The binder covers a largely helical surface of the DUF4259 domain-containing protein from Alphaproteobacteria, where nonpolar side chains lie among basic residues and beside a proline-containing loop. It is a 75-residue minibinder that meets this surface with two helices and their neighbouring loops.

Target sequence: MRRSLLMGTWGAGVFENDAASDWLGHLEKLGFLAITTPLGVIGEYADRKKPIPADAEQSFWAMCEVVGMAGGLTDPSQAADYSATIKRDAEKILKIPNLKRRILWALGRLEGETTELEELWDSAGEREIFRSHRERAKDAALKVLKQDE

Starting binder: SRAEFLAEARRIFAKLKELGLPFSKEFFLDILAIYYQVNNDDSDDESGGGFYSKKALKEAEEALEEIEDLFDDDD

Co-folded model of the target and the binder:
Amino acid sequence: MRRSLLMGTWGAGVFENDAASDWLGHLEKLGFLAITTPLGVIGEYADRKKPIPADAEQSFWAMCEVVGMAGGLTDPSQAADYSATIKRDAEKILKIPNLKRRILWALGRLEGETTELEELWDSAGEREIFRSHRERAKDAALKVLKQDE
Amino acid sequence: SRAEFLAEARRIFAKLKELGLPFSKEFFLDILAIYYQVNNDDSDDESGGGFYSKKALKEAEEALEEIEDLFDDDD
Repeated sequence: MRRSLLMGTWGAGVFENDAASDWLGHLEKLGFLAITTPLGVIGEYADRKKPIPADAEQSFWAMCEVVGMAGGLTDPSQAADYSATIKRDAEKILKIPNLKRRILWALGRLEGETTELEELWDSAGEREIFRSHRERAKDAALKVLKQDE
Repeated sequence: SRAEFLAEARRIFAKLKELGLPFSKEFFLDILAIYYQVNNDDSDDESGGGFYSKKALKEAEEALEEIEDLFDDDD
């Protein structure tokens, strides 16, 4: 099968696509503030009642994995050249106010209806592999983040 | 200081433009409030029903007002 799912995607892992690579570059340049950019993009599409683009969703899942790394549940070396940035900014990432609430809000938009990204993986017959990776990233992020207590 | 925060706000704006990220004033305000609160250790107990403290929101709104001309650029 050609890699016809999405241009710039070579596997179902959360970092195995160009959108995640581009977002990791944003993380390097913006530091902890980059955590908020996928949330902002999803928010704008949701506000306009437009389908969330596949690349915005891919960036969101990469962000979830990085949050889990910042909290110590996953090995930052999986982010390759960006592991030092994640370690440097880990405390600030975890201090982002209401980050868990923001992630849960975005999940409501991504899990409420079949997204463009999920349709593409489903058409390739690899929906379950995609879902296992995203659920792992989601669970790690939600586990390391505490409610505002 | 306020002057230091305004300088950081302009730097953040420039970085977002360099990255080609489309952003609204509301998105930028959110970023500034988060930046302020994380870097100044503000208490979440004073949250005004939003995602950050009342002080962080006030400071972000004042900074946005000072650089609002950057959003009127017609490039």

All structures and outcomes here come from computation, and no affinity has been measured. Each trial mutates the incumbent, the best design so far, and its mutations carry forward only if predicted binding improves.

At the start, the binder's first helix lies against target H26, K29, L30 and L33. Its second helix runs from target G40 and T37 past L33 and F32 to K92, K95, I96 and P97.

Trial 1 combines S24→A, F27→I and I31→R. In the incumbent, S24 hydrogen-bonds to target E44, F27 rests on target T37 and G40, and I31 meets target L33. Predicted binding after these mutations is far weaker. The variant cannot be placed reliably, so its contacts are unknown. A charged arginine facing a leucine is a plausible cause, though it is not tested alone.

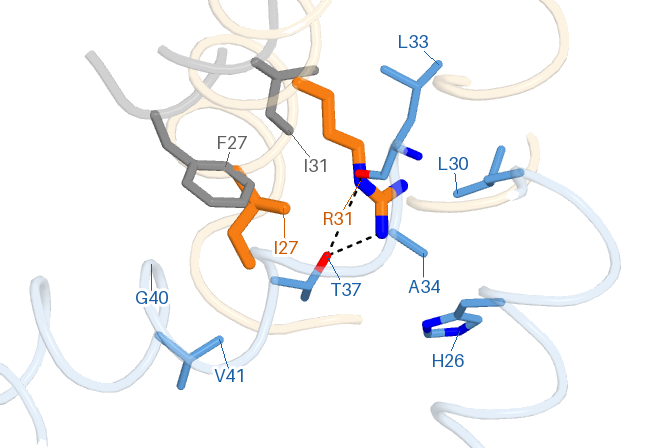
I31→R and F27→I near target L33, T37 and G40, with old side chains gray, new ones orange and target residues blue. Here and below, any dashes link polar atoms that lie close in one sampled model; some don't hold up in repeat predictions, and the text doesn't count them.

Trial 2 makes K15→H, D30→G and F51→L. K15 touches target L30, D30 forms a salt bridge with target R102, and F51 lies against target N98, R101 and R102. The computed verdict is a roughly equivalent binder. H15 keeps its contact, L51 retains only target N98, and the salt bridge disappears. Binder I34 also leaves target R102, so that arginine appears dispensable here.

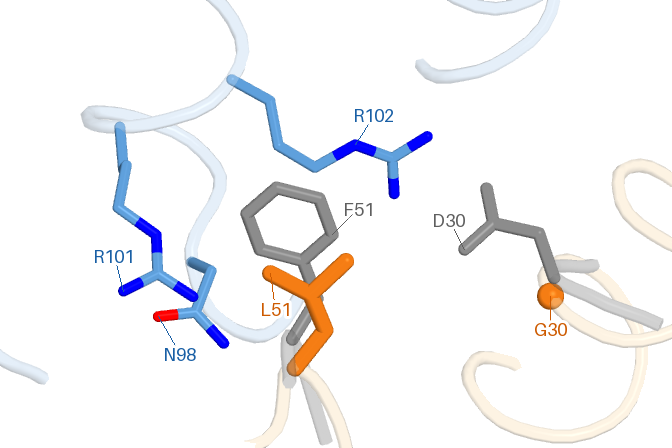
F51→L and D30→G beside target N98, R101 and R102.

Trial 3 introduces L19→M, S24→H and D44→Y. L19 sits among target H26, K29 and L30, S24 bonds to target E44, and loop residue D44 has no stable partner. Carrying these mutations, the binder is predicted to bind much like the incumbent. M19 and H24 preserve the old contacts, H24 adds some packing, and Y44 stays free. Methionine probably serves as a similar nonpolar filler.

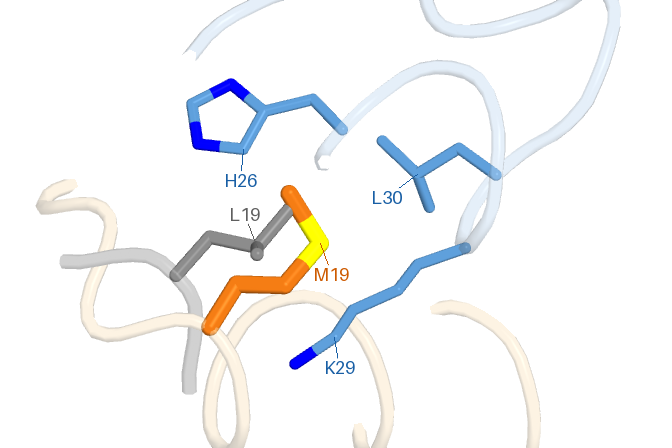
L19→M among target H26, K29 and L30.

Trial 4 alters the loop after the second helix with D44→A, F51→Q and Y52→R. D44 is free, F51 covers target N98, R101 and R102, and Y52 grazes target P97, N98 and R102. The variant is predicted to be affinity-lowering. None of the new residues holds the target, and contacts along the second helix shift. Arginine may be poorly suited to this already basic region.

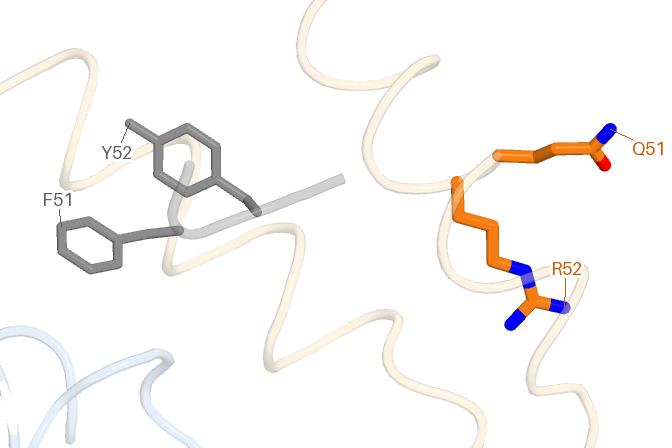
F51→Q and Y52→R, with the old binder overlaid on the new pose and no target residue near enough to draw.

Trial 5 tests F23→R, I34→Y and F51→Q. F23 has no lasting contact, I34 nestles among target T36, I96, P97 and R102, and F51 lies by target N98. Modelled binding after the change is weaker. Y34 hydrogen-bonds to target T36 and the L33 backbone, and Q51 only skims the surface. Binder I31 loses target L33 and binder V38 loses target I96, suggesting that the bulky ring displaces its neighbours.

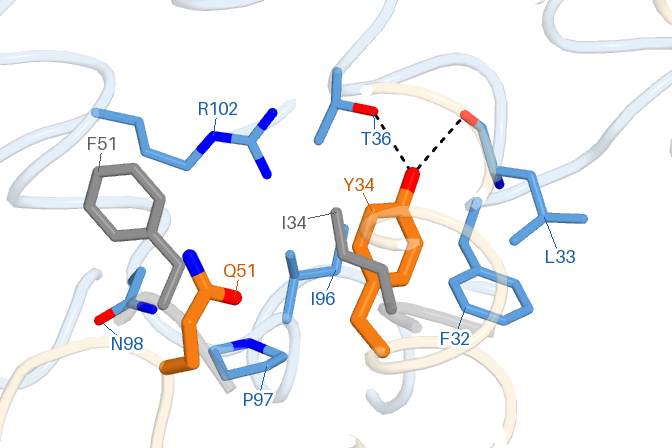
I34→Y and F51→Q near target L33, T36, P97 and N98.

Trial 6 combines L21→I, Q37→T and Y52→F. Loop residue L21 touches target H26, Q37 touches target P97, and Y52 only brushes that proline and its surroundings. The predicted verdict is an improved binder, which becomes the incumbent. I21 additionally reaches target T37, binder T37 keeps the proline contact, and F52 settles against the same ring. Closer nonpolar packing may explain the gain, which belongs to the mutations jointly.

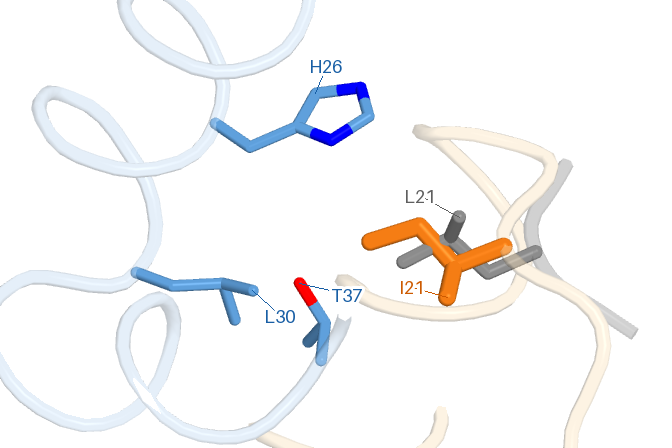
L21→I beside target H26, L30 and T37.

Trial 7 makes A14→E, E26→D and F27→E. Of these helical residues, only F27 engages the target, at T36, T37 and G40. With these mutations, the binder is expected to bind about as well as the incumbent. E27 gives up the packing and sits near the like charge of target E44. The contacts do not explain why this is tolerated.

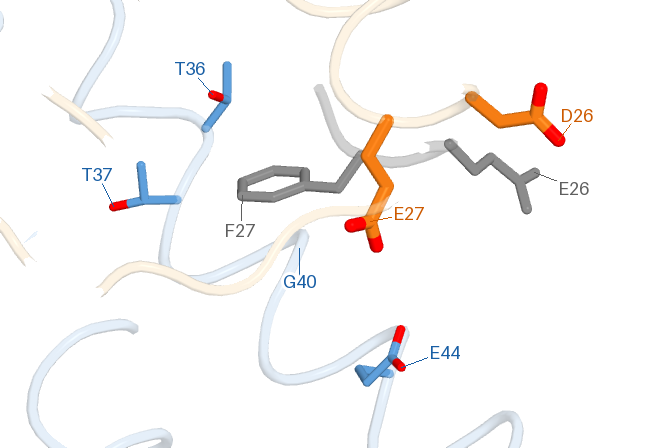
F27→E and E26→D with target T36, T37, G40 and E44.

Trial 8 introduces L16→V, L19→K and F51→N. Both leucines touch target L30, L19 also meets target H26 and K29, and F51 spans target N98, R101 and R102. The variant is computed to be strongly affinity-lowering. V16 keeps its partner and N51 holds target N98 and R102, but K19 retains only target K29. Repulsion between these lysines, together with lost nonpolar packing, is a likely contributor.

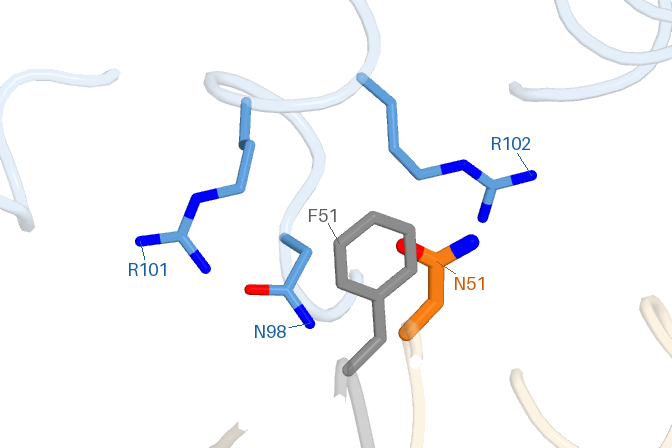
F51→N near target N98, R101 and R102.

Trial 9 tests I21→E, F27→Y and F51→H. I21 bridges target H26 and T37, F27 covers target T36, T37 and G40, and F51 lies along target N98 and the two arginines. Binding afterwards is predicted to be weaker. E21 and H51 hardly reach the target, while Y27 trades packing for a hydrogen bond to target T37. Charge at position 21 may disrupt the nonpolar patch, although all three sites lose packing.

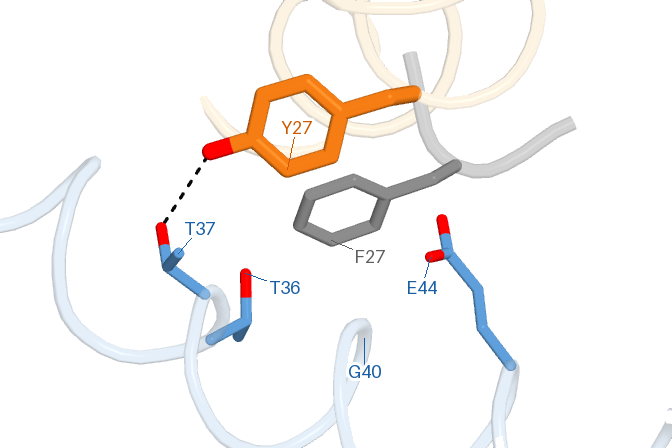
F27→Y beside target T36, T37, G40 and E44.

Trial 10 combines K17→R, D42→E and F51→N. Only F51 has steady partners, target N98, R101 and R102. The modelled verdict is an essentially equivalent binder. N51 replaces packing with hydrogen bonds to target N98 and R101. Its tolerance here points to the leucine mutations as the source of the loss in trial 8.

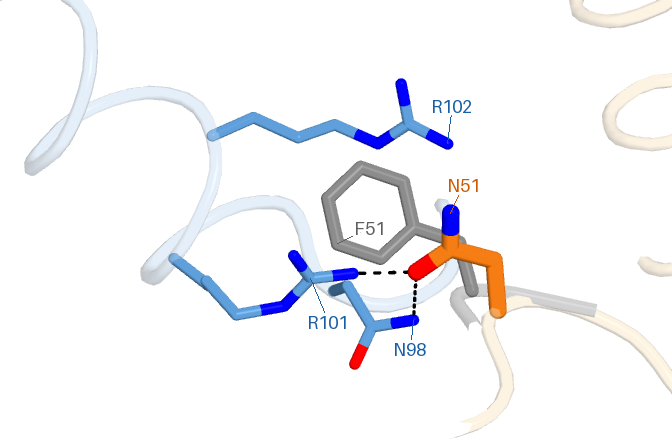
F51→N with target N98, R101 and R102.

Trial 11 makes I21→L, T37→Q and F51→G. I21 contacts target H26 and T37, binder T37 contacts target P97, and F51 has the same partners as before. So mutated, the binder is predicted to bind much like the incumbent. L21 loses target T37, Q37 keeps the proline, and G51 scarcely touches anything. Undoing these two trial 6 mutations costs little, which hints at a role for F52 without isolating it.

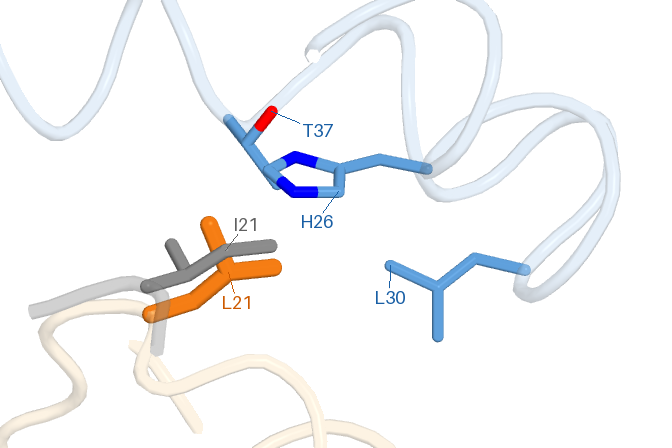
I21→L near target H26, L30 and T37.

Trial 12 introduces L19→D, F27→R and F52→Y. L19 meets target H26, K29 and L30, F27 meets target T36, T37 and G40, and F52 meets target P97. The prediction classes this variant as affinity-lowering. D19 keeps only target K29, while R27 hydrogen-bonds to both threonines and Y52 to target R102. Either charge at position 19 now accompanies a loss, suggesting that nonpolar packing is what matters there.

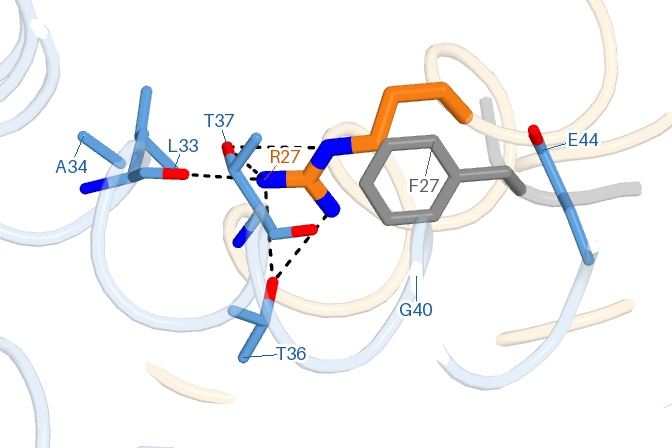
F27→R among target L33, T36, T37 and E44.

Trial 13 pairs S43→P with D44→L, at loop positions that make no stable target contact. Predicted binding after the pair is stronger, and the variant becomes the incumbent. L44 now leans on target P97, while P43 stays off the target. Leucine probably extends the nonpolar cover, and the new proline may stiffen the loop, but their effects are not separated.

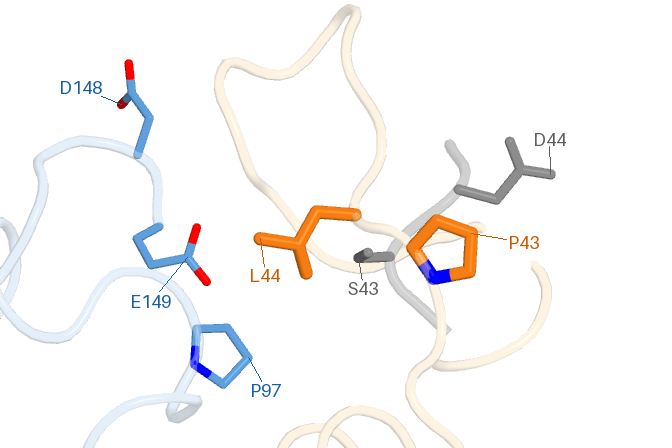
D44→L and S43→P with target P97, D148 and E149, the old binder overlaid on the new pose.

Trial 14 tests R11→E, F27→E and D42→E. R11 and D42 lack steady partners, and F27 rests on target T36, T37 and G40. The computed verdict is an improved binder, and all three mutations carry forward. E27 only grazes target G40, but binder K15 gains a hydrogen bond to the backbone of target K29, and binder E18 recovers its original salt bridge to that lysine. Added negative charge may suit this basic surface, although F27→E brings no gain in the trial 7 combination.

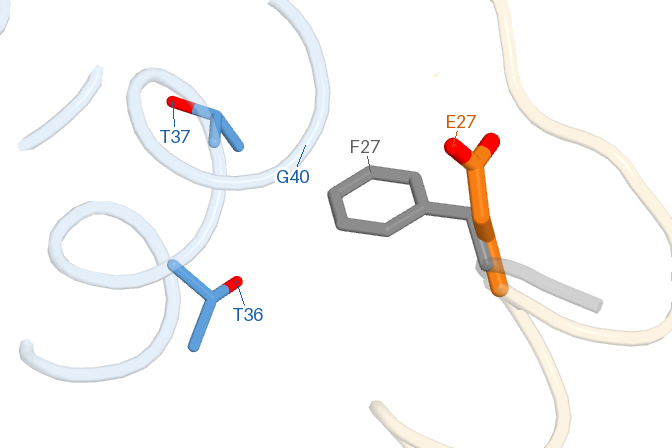
F27→E beside target T36, T37 and G40.

Trial 15 pairs K17→R in the first helix with D74→A near the C-terminus, where neither residue holds the target. Carrying both, the binder is expected to bind about like the incumbent. The replacements also stay clear of the interface, which probably explains the result.

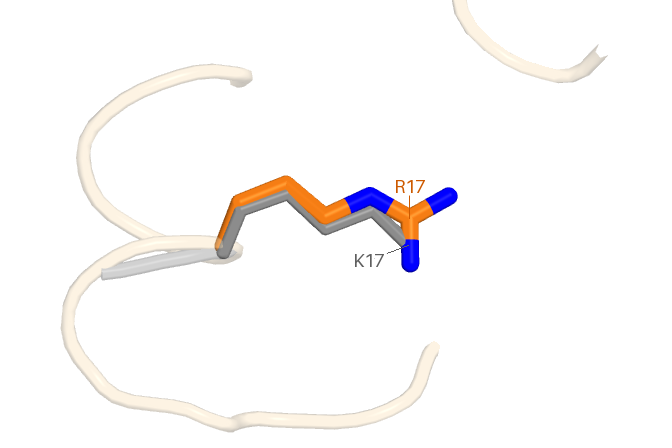
K17→R, with no target residue near enough to draw.

Trial 16 combines L44→I, F51→N and F52→Y. L44 and F52 lie against target P97, while F51 now only brushes target N98. The variant is predicted to be broadly affinity-preserving. N51 remains marginal, and Y52 adds a hydrogen bond to target R102. Both I44 and Y52 still cover the proline, which appears to be enough.

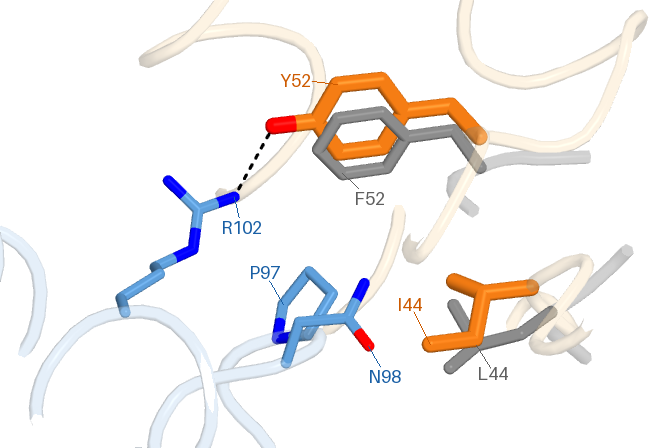
F52→Y and L44→I near target P97, N98 and R102.

The best design is the trial 14 variant, carrying R11→E, L21→I, F27→E, Q37→T, D42→E, S43→P, D44→L and Y52→F. Its interface is modelled with confidence, and its predicted binding is far better than that of the starting binder.

Final binder: SRAEFLAEAREIFAKLKELGIPFSKEEFLDILAIYYTVNNDEPLDESGGGFFSKKALKEAEEALEEIEDLFDDDD

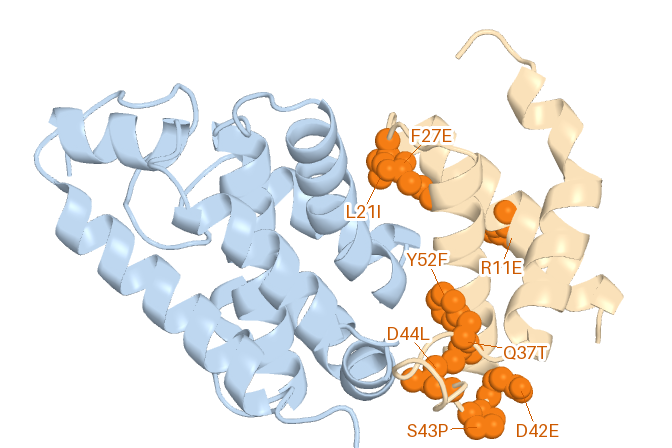
The final complex, with the target pale blue, the binder pale orange and side chains that differ from the start as orange spheres.

The predictions favor nonpolar cover over two parts of this target. Around target H26, L30 and L33, they favor aliphatic side chains at binder positions 12, 16, 19, 21 and 31, with methionine also accepted at 19. Around target F32, I96 and P97, they favor binder I34, Y35 and V38, supported by leucine or isoleucine at 44 and an aromatic ring at 52. At the rim, acidic binder residues E18, D41 and D30 pair with target K29, K95 and R102, respectively, though the last pair appears optional. Binder positions 27 and 51 need not be aromatic.

The predictions disfavor charge at binder positions 19, 21 and 31, arginine at 52 and a bulky ring at 34, although each is seen only alongside other mutations. At the nonpolar patches, they favor keeping the packing intact over trading it for new hydrogen bonds.